The target is bacterial dihydroneopterin triphosphate 2'-epimerase.

Target sequence: MGTIKLKKIRARTIIGCMGIERVEKQDILINLEVKYDSTKASLSDNVEDSLNYKDLEGKVVEFVENSDFHILERLSRAILEFILQDSRIKWSSIEIEKPKALKFCDTVSYSITSDDI

Starting nanobody, numbered sequentially: EVQLVESGGGLVQAGGSLRLSCVASGINISGHWLAWYRQPPGNERDWVATILGKATFYADSVKGRFTVSRDNAKNTLYLQMNSLEPEDTATYYCWDFDSQIWGQGTLVTVSS

The predicted pose of the binder on its target:
């Protein structure tokens, strides 16, 4: 199993329960890991045997920007289940950060893996 | 009670078209993440298409032939299936992420 890591994917979405949060998009950062069987790609040096991480990034951003979930737990689970629709992905981990949500720390995040669902 | 009910399945010749419907009751599906899955005879359930907001996503095997859409006024999810092939034969299920509910399925049989 090989691991692809997409670090600090930038997206803007409706997230949160507060009144302003329901109408103003917030910046979030998404850290994503996916595991797939990379054996064939690692031996063939053929991009067709690999998981297309540019396509994965694009699909995740499009999915997130069309979402309006209230809490990070729900958004994280939705993204994880969306990613796992691709049967080549055998395991995934996601972490979502809201870097401007709190006064006294740099960021708040929530993380979940495919083992947890 | 919350229900999803699929309809529109049937027997169709290869190259033909069908439109499946999934009517929701007991919930408003506007804004929901909705999907179509299918289960070919003797096989596992496979993902077909997803809709969330204005975004649509398709499995490679149906891309360009199938279109997912919804009509919020009718509380209904649709799957337009064109250029049908025998390998599209399956029971088709709708699924709502927000409620975690599956429909009962509608059988599509594509003959050569």
């Amino acid at each position: 199993m090989g691991t692809i890591k997409l670090k600090k994917i930038r997206a803007r979405t409706i997230i949160g329960c507060m009144g302003i949060e329901r109408v103003e998009k917030q910046d979030i950062l998404i850290n994503l890991e996916v595991k797939y069987d990379s054996t064939k790609a690692s031996l063939s040096d053929n991009v067709e045997d690999s998981l297309n991480y540019k396509d994965l990034e694009g699909k995740v951003v499009e999915f997130v920007e069309n979402s309006d979930f209230h809490i990070l737990e729900r958004l994280s689970r939705a993204i994880l289940e969306f990613i796992l629709q691709d049967s080549r992905i055998k395991w995934s981990s996601i972490e979502i950060e809201k870097p401007k949500a709190l006064k006294f720390c740099d960021t708040v995040s929530y993380s979940i893996t495919s083992d947890d669902i | 009670e919350v229900q999803l009910v699929e309809s529109g399945g049937g027997l169709v010749q290869a190259g033909g078209s069908l439109r499946l419907s999934c009517v929701a009751s007991g919930i408003n599906i506007s804004g929901h993440w909705l999907a179509w899955y299918r289960q070919p005879p003797g096989n596992e359930r496979d993902w077909v298409a997803t809709i969330l907001g204005k975004a649509t996503f398709y499995a490679d095997s149906v891309k360009g032939r199938f279109t997912v859409s919804r009509d919020n006024a009718k509380n209904t999810l649709y799957l337009q299936m064109n250029s049908l092939e025998p390998e599209d034969t399956a029971t088709y299920y709708c699924w709502d992420f927000d409620s975690q509910i599956w429909g009962q399925g509608t059988l599509v049989t594509v003959s050569s």

All structures and binding effects here are computed predictions, not experimental findings.

## Mutant 1

Do Leu52→Ile and Gly53→Ser in the binder's CDR2 favour binding or disfavour it?

They are predicted to favour it, and this mutant becomes the incumbent, the design to build on and beat. Ile52 keeps leucine's contacts with the target's Phe63, Asn66 and Ser67, while Ser53 rests against Asn66, which glycine only grazes. Closer packing may outweigh the lost hydrogen bond between the binder's Lys54 backbone and Asn66.

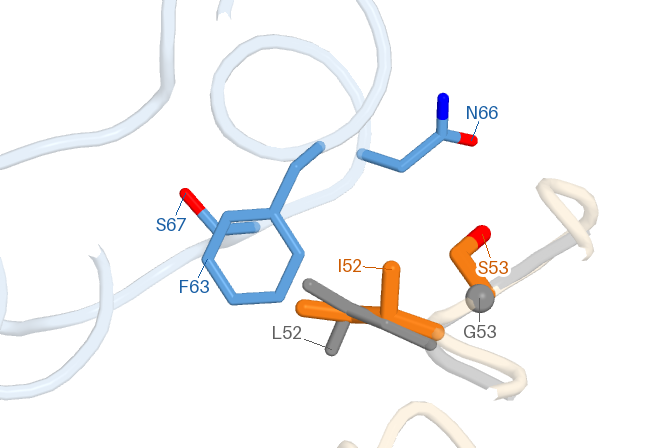
Leu52→Ile and Gly53→Ser, old side chains gray and new orange, with target Phe63, Asn66 and Ser67 in blue. Each close-up shows one of several predicted models, with close polar atoms joined by dashes; the description keeps to bonds found in a majority of the models.

## Mutant 2

Is binding gained or reduced with Ile52→Leu, Ser53→Glu and Lys54→Leu?

Greatly reduced, the model suggests. All three positions lie by the target's Asn66, but no reliable pose shows what changes. The starting design tolerates Leu52, so suspicion falls on the other two substitutions.

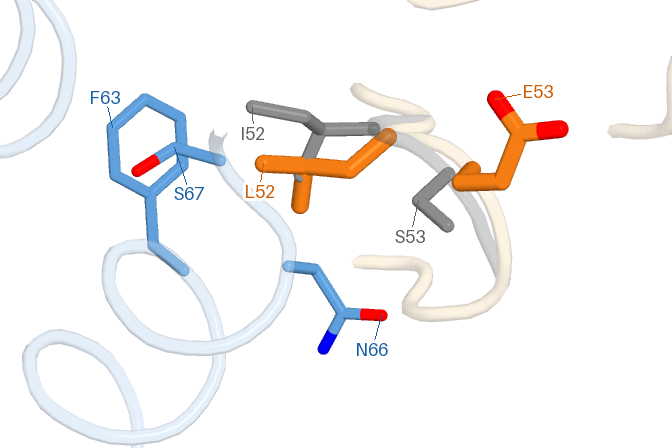
Ile52→Leu and Ser53→Glu on the earlier pose, near target Phe63, Asn66 and Ser67.

## Mutant 3

Do Ser53→Tyr and Phe97→Tyr loosen the binder's hold?

Yes, the predicted hold is much weaker, with no settled pose. In the incumbent, CDR3's Phe97 nestles among the target's Phe69, Arg74, Ala78 and Glu81, where a hydroxyl may be costly to bury. Tyr53 could also crowd the target's Asn66.

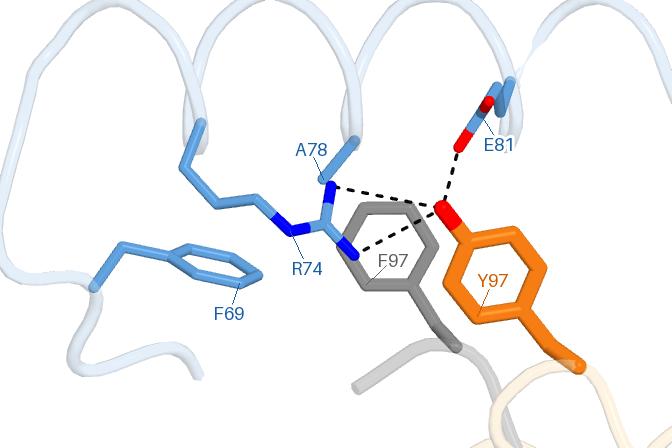
Phe97→Tyr beside target Phe69, Arg74, Ala78 and Glu81.

## Mutant 4

Do Phe57→Tyr and Phe97→Tyr make a stronger binder than the incumbent, or a weaker one?

A far weaker one in the model, which cannot place it reliably. CDR2's Phe57 ordinarily lies against the target's Lys59, Glu62, Phe63 and Phe82. Each substitution adds only a hydroxyl, suggesting that at least one site lacks room or a partner for it.

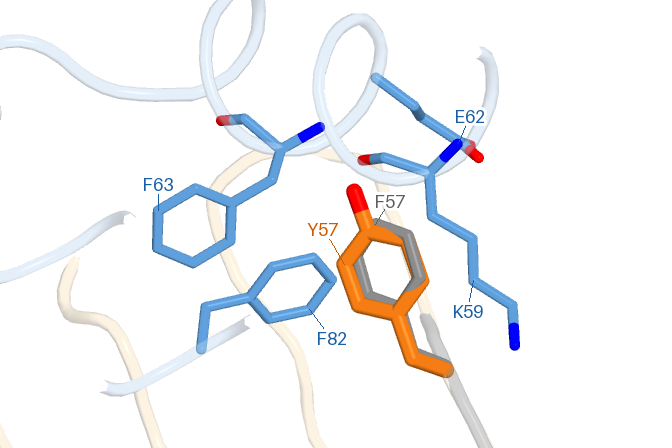
Phe57→Tyr on the earlier pose, near target Lys59, Glu62, Phe63 and Phe82.

## Mutant 5

Do Ala35→Met and Ser53→Thr favour binding or disfavour it?

They strongly disfavour predicted binding. The binder's Ala35 just brushes the target's Gln85, and Ser53 meets the target's Asn66. Larger side chains may not fit, though without a dependable pose the cause stays open.

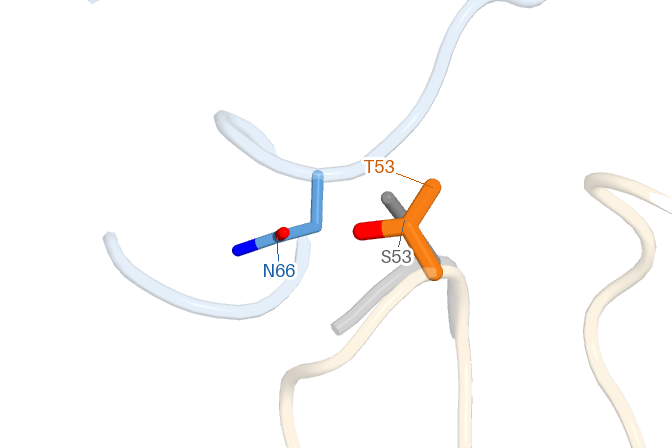
Ser53→Thr on the earlier pose, near target Asn66.

## Mutant 6

Is binding gained or reduced with Thr50→Trp and Phe57→Asp?

Predicted binding is sharply reduced, and the pose is uncertain. The binder's small Thr50 touches the target's Phe82 and hydrogen-bonds to its Gln85, a niche tryptophan probably overfills. Asp57 would replace aromatic packing with a negative charge near the target's Glu62.

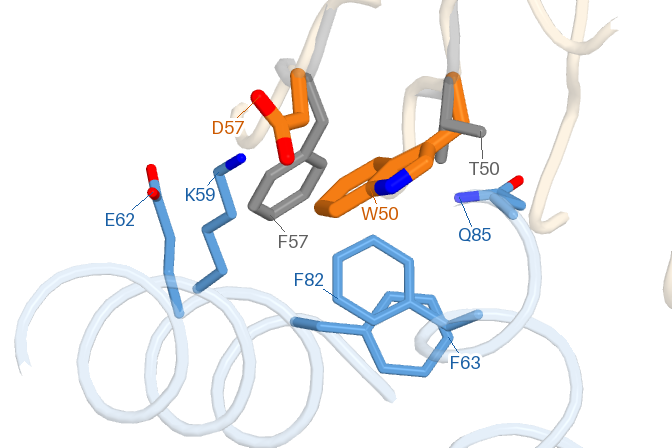
Thr50→Trp and Phe57→Asp on the earlier pose, near target Glu62, Phe82 and Gln85.

## Mutant 7

Do Ala35→Thr, Thr50→Tyr and Phe97→Asp weaken the hold on the target?

Yes, severely, in a prediction that yields no convincing complex. Tyr50 may disrupt threonine's hydrogen bond to the target's Gln85, while Asp97 offers no ring to the target's Phe69 and Ala78. Neither effect can be separated from that of Thr35.

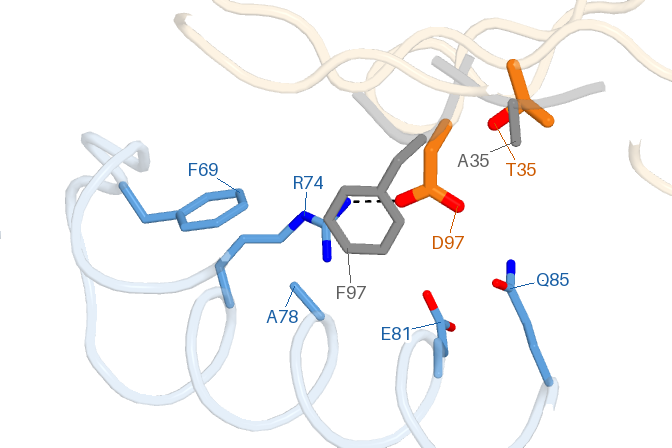
Phe97→Asp and Ala35→Thr with target Phe69, Ala78, Glu81 and Gln85.

## Mutant 8

Which describes the mutant with Trp33→Tyr and Asp98→Glu: a stronger binder or a weaker one?

A much stronger one by prediction, and it becomes the incumbent. In CDR1, Tyr33 keeps tryptophan's packing against the target's Phe63, Ala78 and Phe82, gives up Glu81, and adds hydrogen bonds to Gln85 and the Phe82 backbone. Glu98 retains the backbone hydrogen bond to the target's Arg74 and adds a salt bridge, plausibly through its longer reach.

The binder's Trp95 also now meets the target's Glu81, and Phe97 reaches the target's Arg77. Either substitution, or both, could drive the gain.

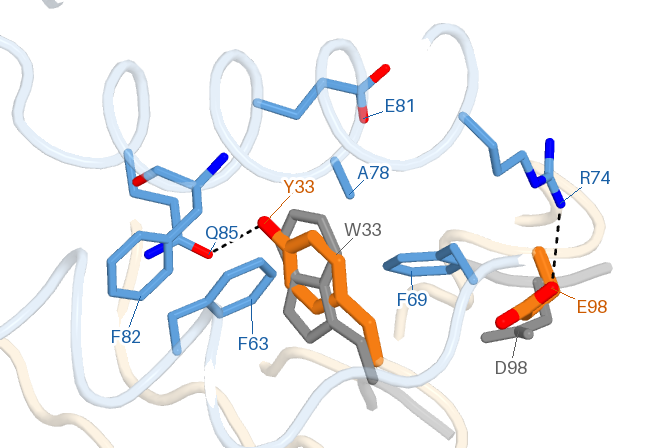
Trp33→Tyr and Asp98→Glu with target Phe63, Arg74, Ala78, Phe82 and Gln85.

## Mutant 9

Do Ile52→Met and Phe97→Trp favour binding or disfavour it?

They heavily disfavour it in the model, leaving no trustworthy pose. Tryptophan may be too wide for Phe97's place by the target's Phe69 and Ala78, and flexible methionine may fit the target's Phe63 less snugly than isoleucine.

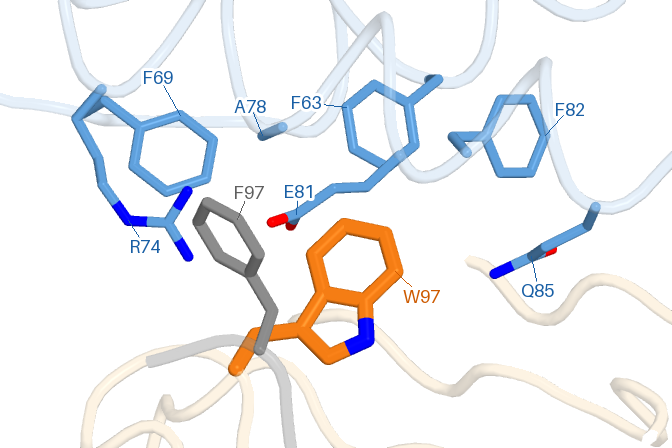
Phe97→Trp among target Phe69, Arg74, Ala78 and Glu81.

## Mutant 10

Is binding gained or reduced with Phe57→Asn and Phe97→Gln?

Computed binding is greatly reduced, and no clear arrangement emerges. Polar amides replace the rings that cover the target's Phe63, Phe82 and Phe69, probably sacrificing hydrophobic packing at both sites.

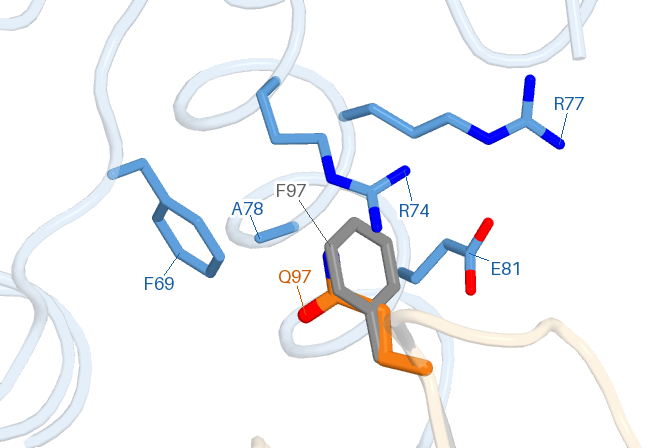
Phe97→Gln on the earlier pose, near target Phe69, Arg77 and Ala78.

## Mutant 11

Do Tyr33→Ser and Ser53→Glu reduce the binder's grip?

Yes, the modelled grip is far poorer and the pose doubtful. Serine seems too short to reproduce Tyr33's packing and hydrogen bonds around the target's Phe82 and Gln85. Glu53, shared with mutant 2, may contribute.

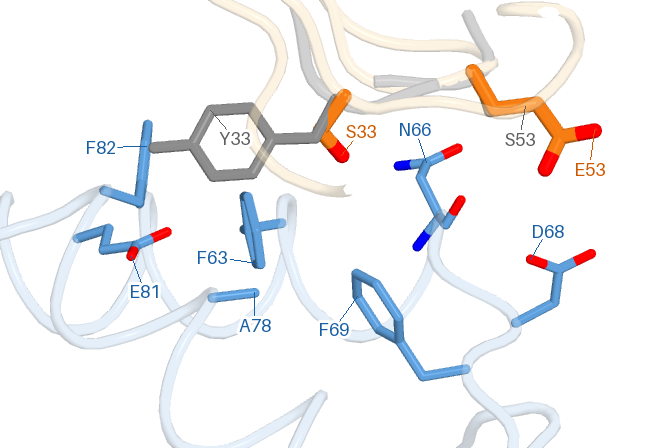
Tyr33→Ser and Ser53→Glu with target Phe63, Asn66, Asp68 and Phe82.

## Mutant 12

With Phe57→Ser and Phe97→Tyr, is the binder stronger or weaker?

Far weaker, according to the model, with no secure placement. Ser57 presumably leaves the target's Phe63 and Phe82 less covered. Tyr97 again accompanies a large loss, though never as a lone substitution.

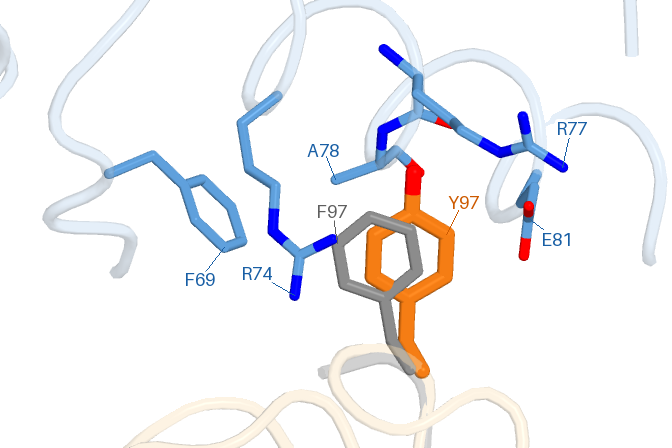
Phe97→Tyr on the earlier pose, near target Phe69, Arg77 and Ala78.

## Mutant 13

Do Tyr33→Phe, Leu34→Gln and Ser53→Gly favour binding or disfavour it?

They favour predicted binding, and all three pass into the new incumbent. Phe33 loses tyrosine's hydrogen bonds but packs against the target's Glu81 and Gln85 as well as Phe63, Ala78 and Phe82. Gln34 makes no lasting target contact, and Gly53 only skims the target's Asn66.

Other binder residues may compensate: Tyr37 hydrogen-bonds to Gln85, the Lys54 backbone regains its bond to Asn66, and Glu98 touches the target's Phe69. The ring at position 33 thus seems more important than its hydroxyl.

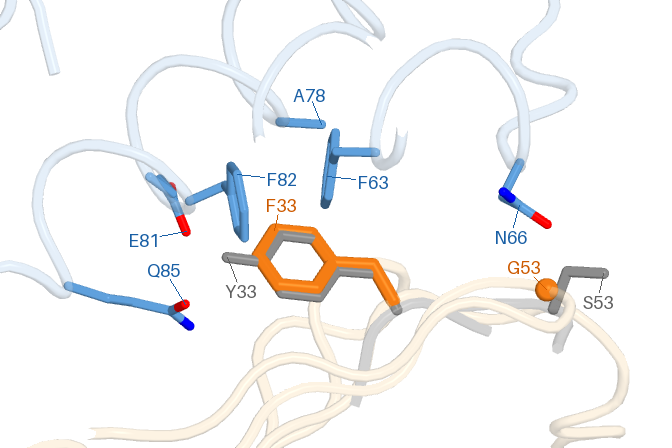
Tyr33→Phe and Ser53→Gly with target Phe63, Asn66, Glu81, Phe82 and Gln85.

## Mutant 14

Is binding gained or reduced with Ala55→Asp and Glu98→Pro?

Reduced, in the prediction. The pose changes, and neither new residue keeps steady contact. Ala55 sits against the target's Asn66 and Glu62, and the latter may repel aspartate. Proline may distort the backbone through which Glu98 bonds to the target's Arg74.

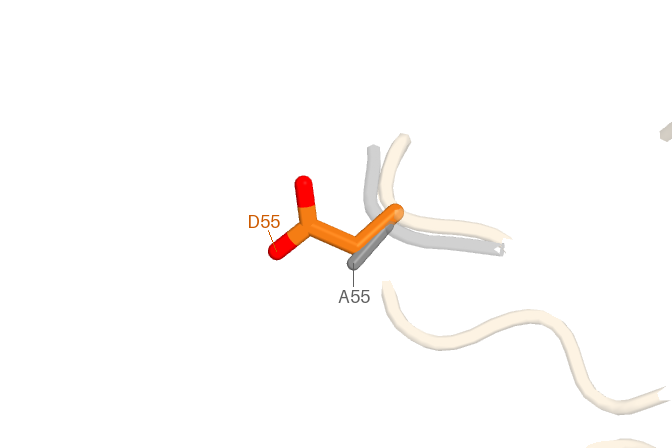
Ala55→Asp, with the old binder laid onto the new pose and no target residue close enough to draw.

## Mutant 15

Do Phe57→Arg, Phe97→Val and Glu98→Asp loosen the hold?

Yes, the expected hold falls steeply, and no credible pose remains. Arg57 would bring positive charge near the target's Lys59, while Val97, although hydrophobic, probably fills too little space. Asp98 is tolerated in earlier designs, making it less suspect.

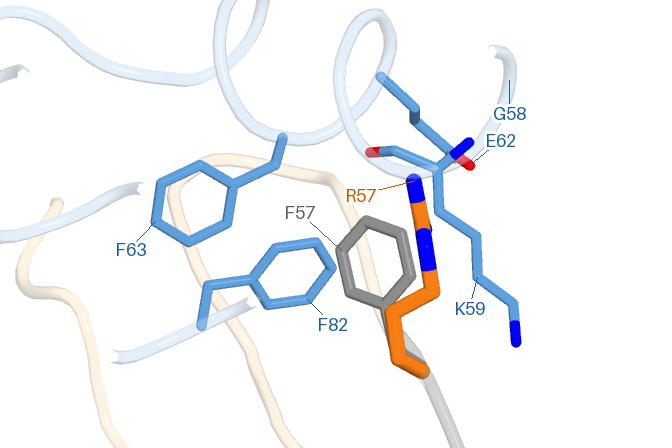
Phe57→Arg on the earlier pose, near target Lys59, Glu62, Phe63 and Phe82.

## Mutant 16

Do Phe57→Tyr and Glu98→Leu give a stronger binder or a weaker one?

A much weaker one, as modelled. Tyr57 keeps the target's Phe82 but loses Lys59, Glu62 and Phe63, hinting that its hydroxyl unseats the ring. Leu98 preserves the backbone bond to the target's Arg74 but leaves Phe69. The binder's Ile52 and Phe33 also lose some packing, and a new hydrogen bond from its Gln100 to the target's Arg77 apparently cannot compensate.

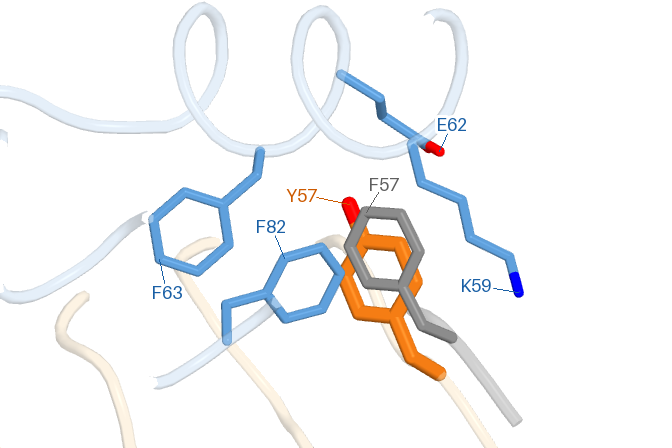
Phe57→Tyr beside target Lys59, Glu62, Phe63 and Phe82.

## Mutant 17

Do Phe33→Leu, Trp95→Ser and Phe97→Asp favour binding or disfavour it?

They strongly disfavour computed binding. Leu33 retains only the target's Phe63, and Ser95 loses the target's Glu81. Asp97 forms a salt bridge with the target's Arg74 but lies near like-charged Glu81, while the binder's Thr50 disengages. A charge pair seems a poor exchange for so much aromatic packing.

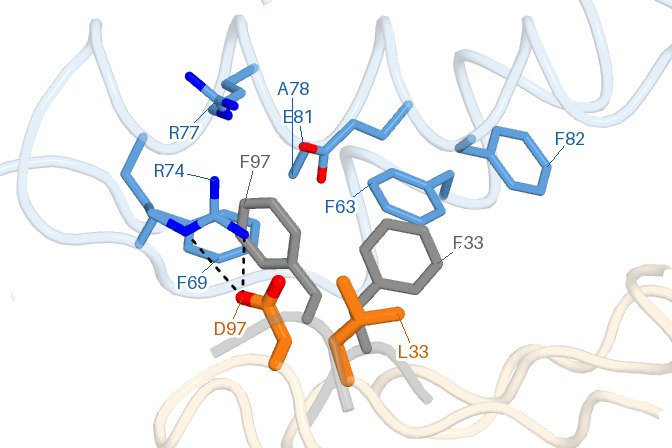
Phe97→Asp and Phe33→Leu with target Phe63, Arg74 and Glu81.

## Mutant 18

Is binding gained or reduced with Phe33→Tyr, Gly53→Met and Phe57→Leu?

Greatly reduced in the model, with the pose unresolved. Tyr33 serves an earlier incumbent well, so likelier causes are methionine's bulk beside the target's Asn66 or the missing ring at binder position 57.

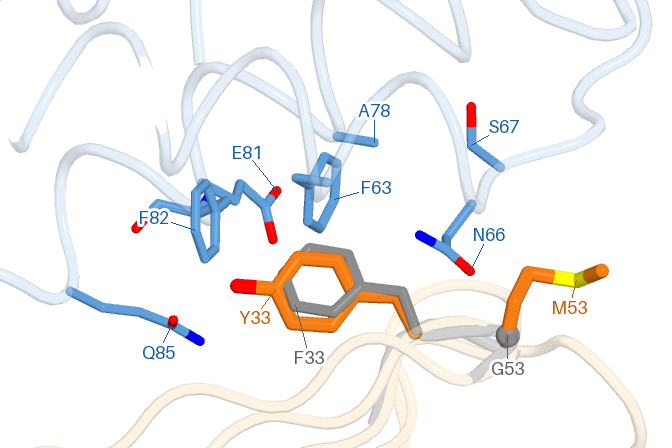
Phe33→Tyr and Gly53→Met on the earlier pose, near target Phe63, Asn66 and Phe82.

## Mutant 19

Do Ile52→Glu and Phe97→Trp reduce how well the binder holds on?

Yes, the predicted hold is far weaker, without a reliable pose. Glu52 would put a charge where isoleucine meets the target's Phe63 and Phe69, and Trp97 may again be too large.

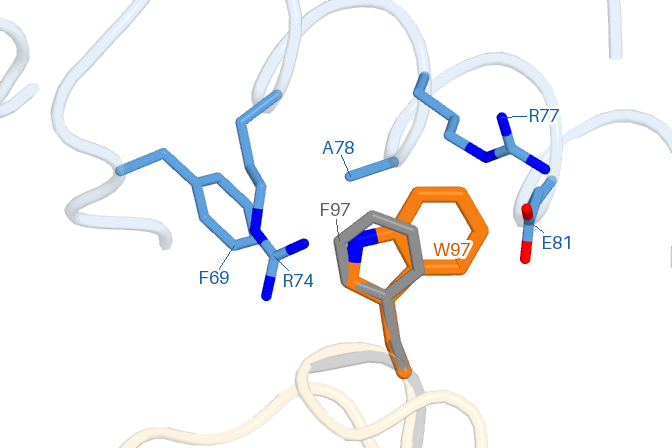
Phe97→Trp on the earlier pose, near target Phe69, Arg74 and Ala78.

## What the target wants

Which design comes out best?

Mutant 13 does, with far better predicted binding than the start. Its net substitutions are Trp33→Phe, Leu34→Gln, Leu52→Ile and Asp98→Glu.

Final sequence: EVQLVESGGGLVQAGGSLRLSCVASGINISGHFQAWYRQPPGNERDWVATIIGKATFYADSVKGRFTVSRDNAKNTLYLQMNSLEPEDTATYYCWDFESQIWGQGTLVTVSS

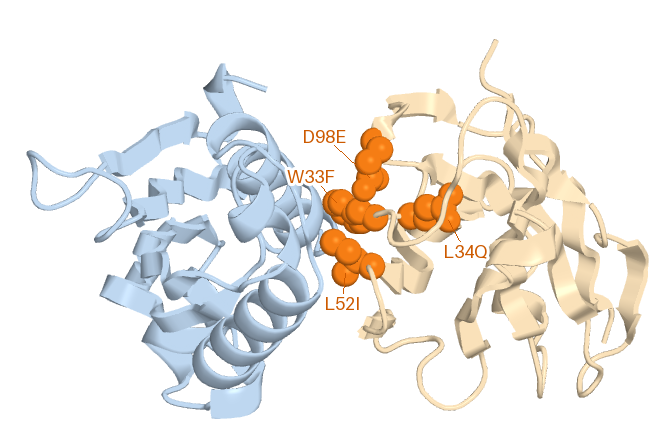
The final complex, target pale blue and binder pale orange, with side chains that differ from the start as orange spheres.

What do the predictions favour?

They favour aromatic rings at binder positions 33, 57 and 97, covering the target's Phe63, Phe69, Ala78 and Phe82. Position 33 accepts phenylalanine, tyrosine or tryptophan, whereas every mutant replacing Phe57 or Phe97 fares much worse. Around these rings, the preferred binder has hydrophobic Ile52, small residues at 53 and 55, Trp95 against the target's Glu81, and Glu98 with its backbone bonded to the target's Arg74. Its Tyr37, Trp47 and Thr50 supply hydrogen bonds to the target's Gln85.

Because the substitutions come in groups, these preferences remain inferences. The predictions argue against bulk at binder positions 35, 50 and 53, acidic residues at 52 and 55, proline at 98, and even an added hydroxyl on Phe57 or Phe97.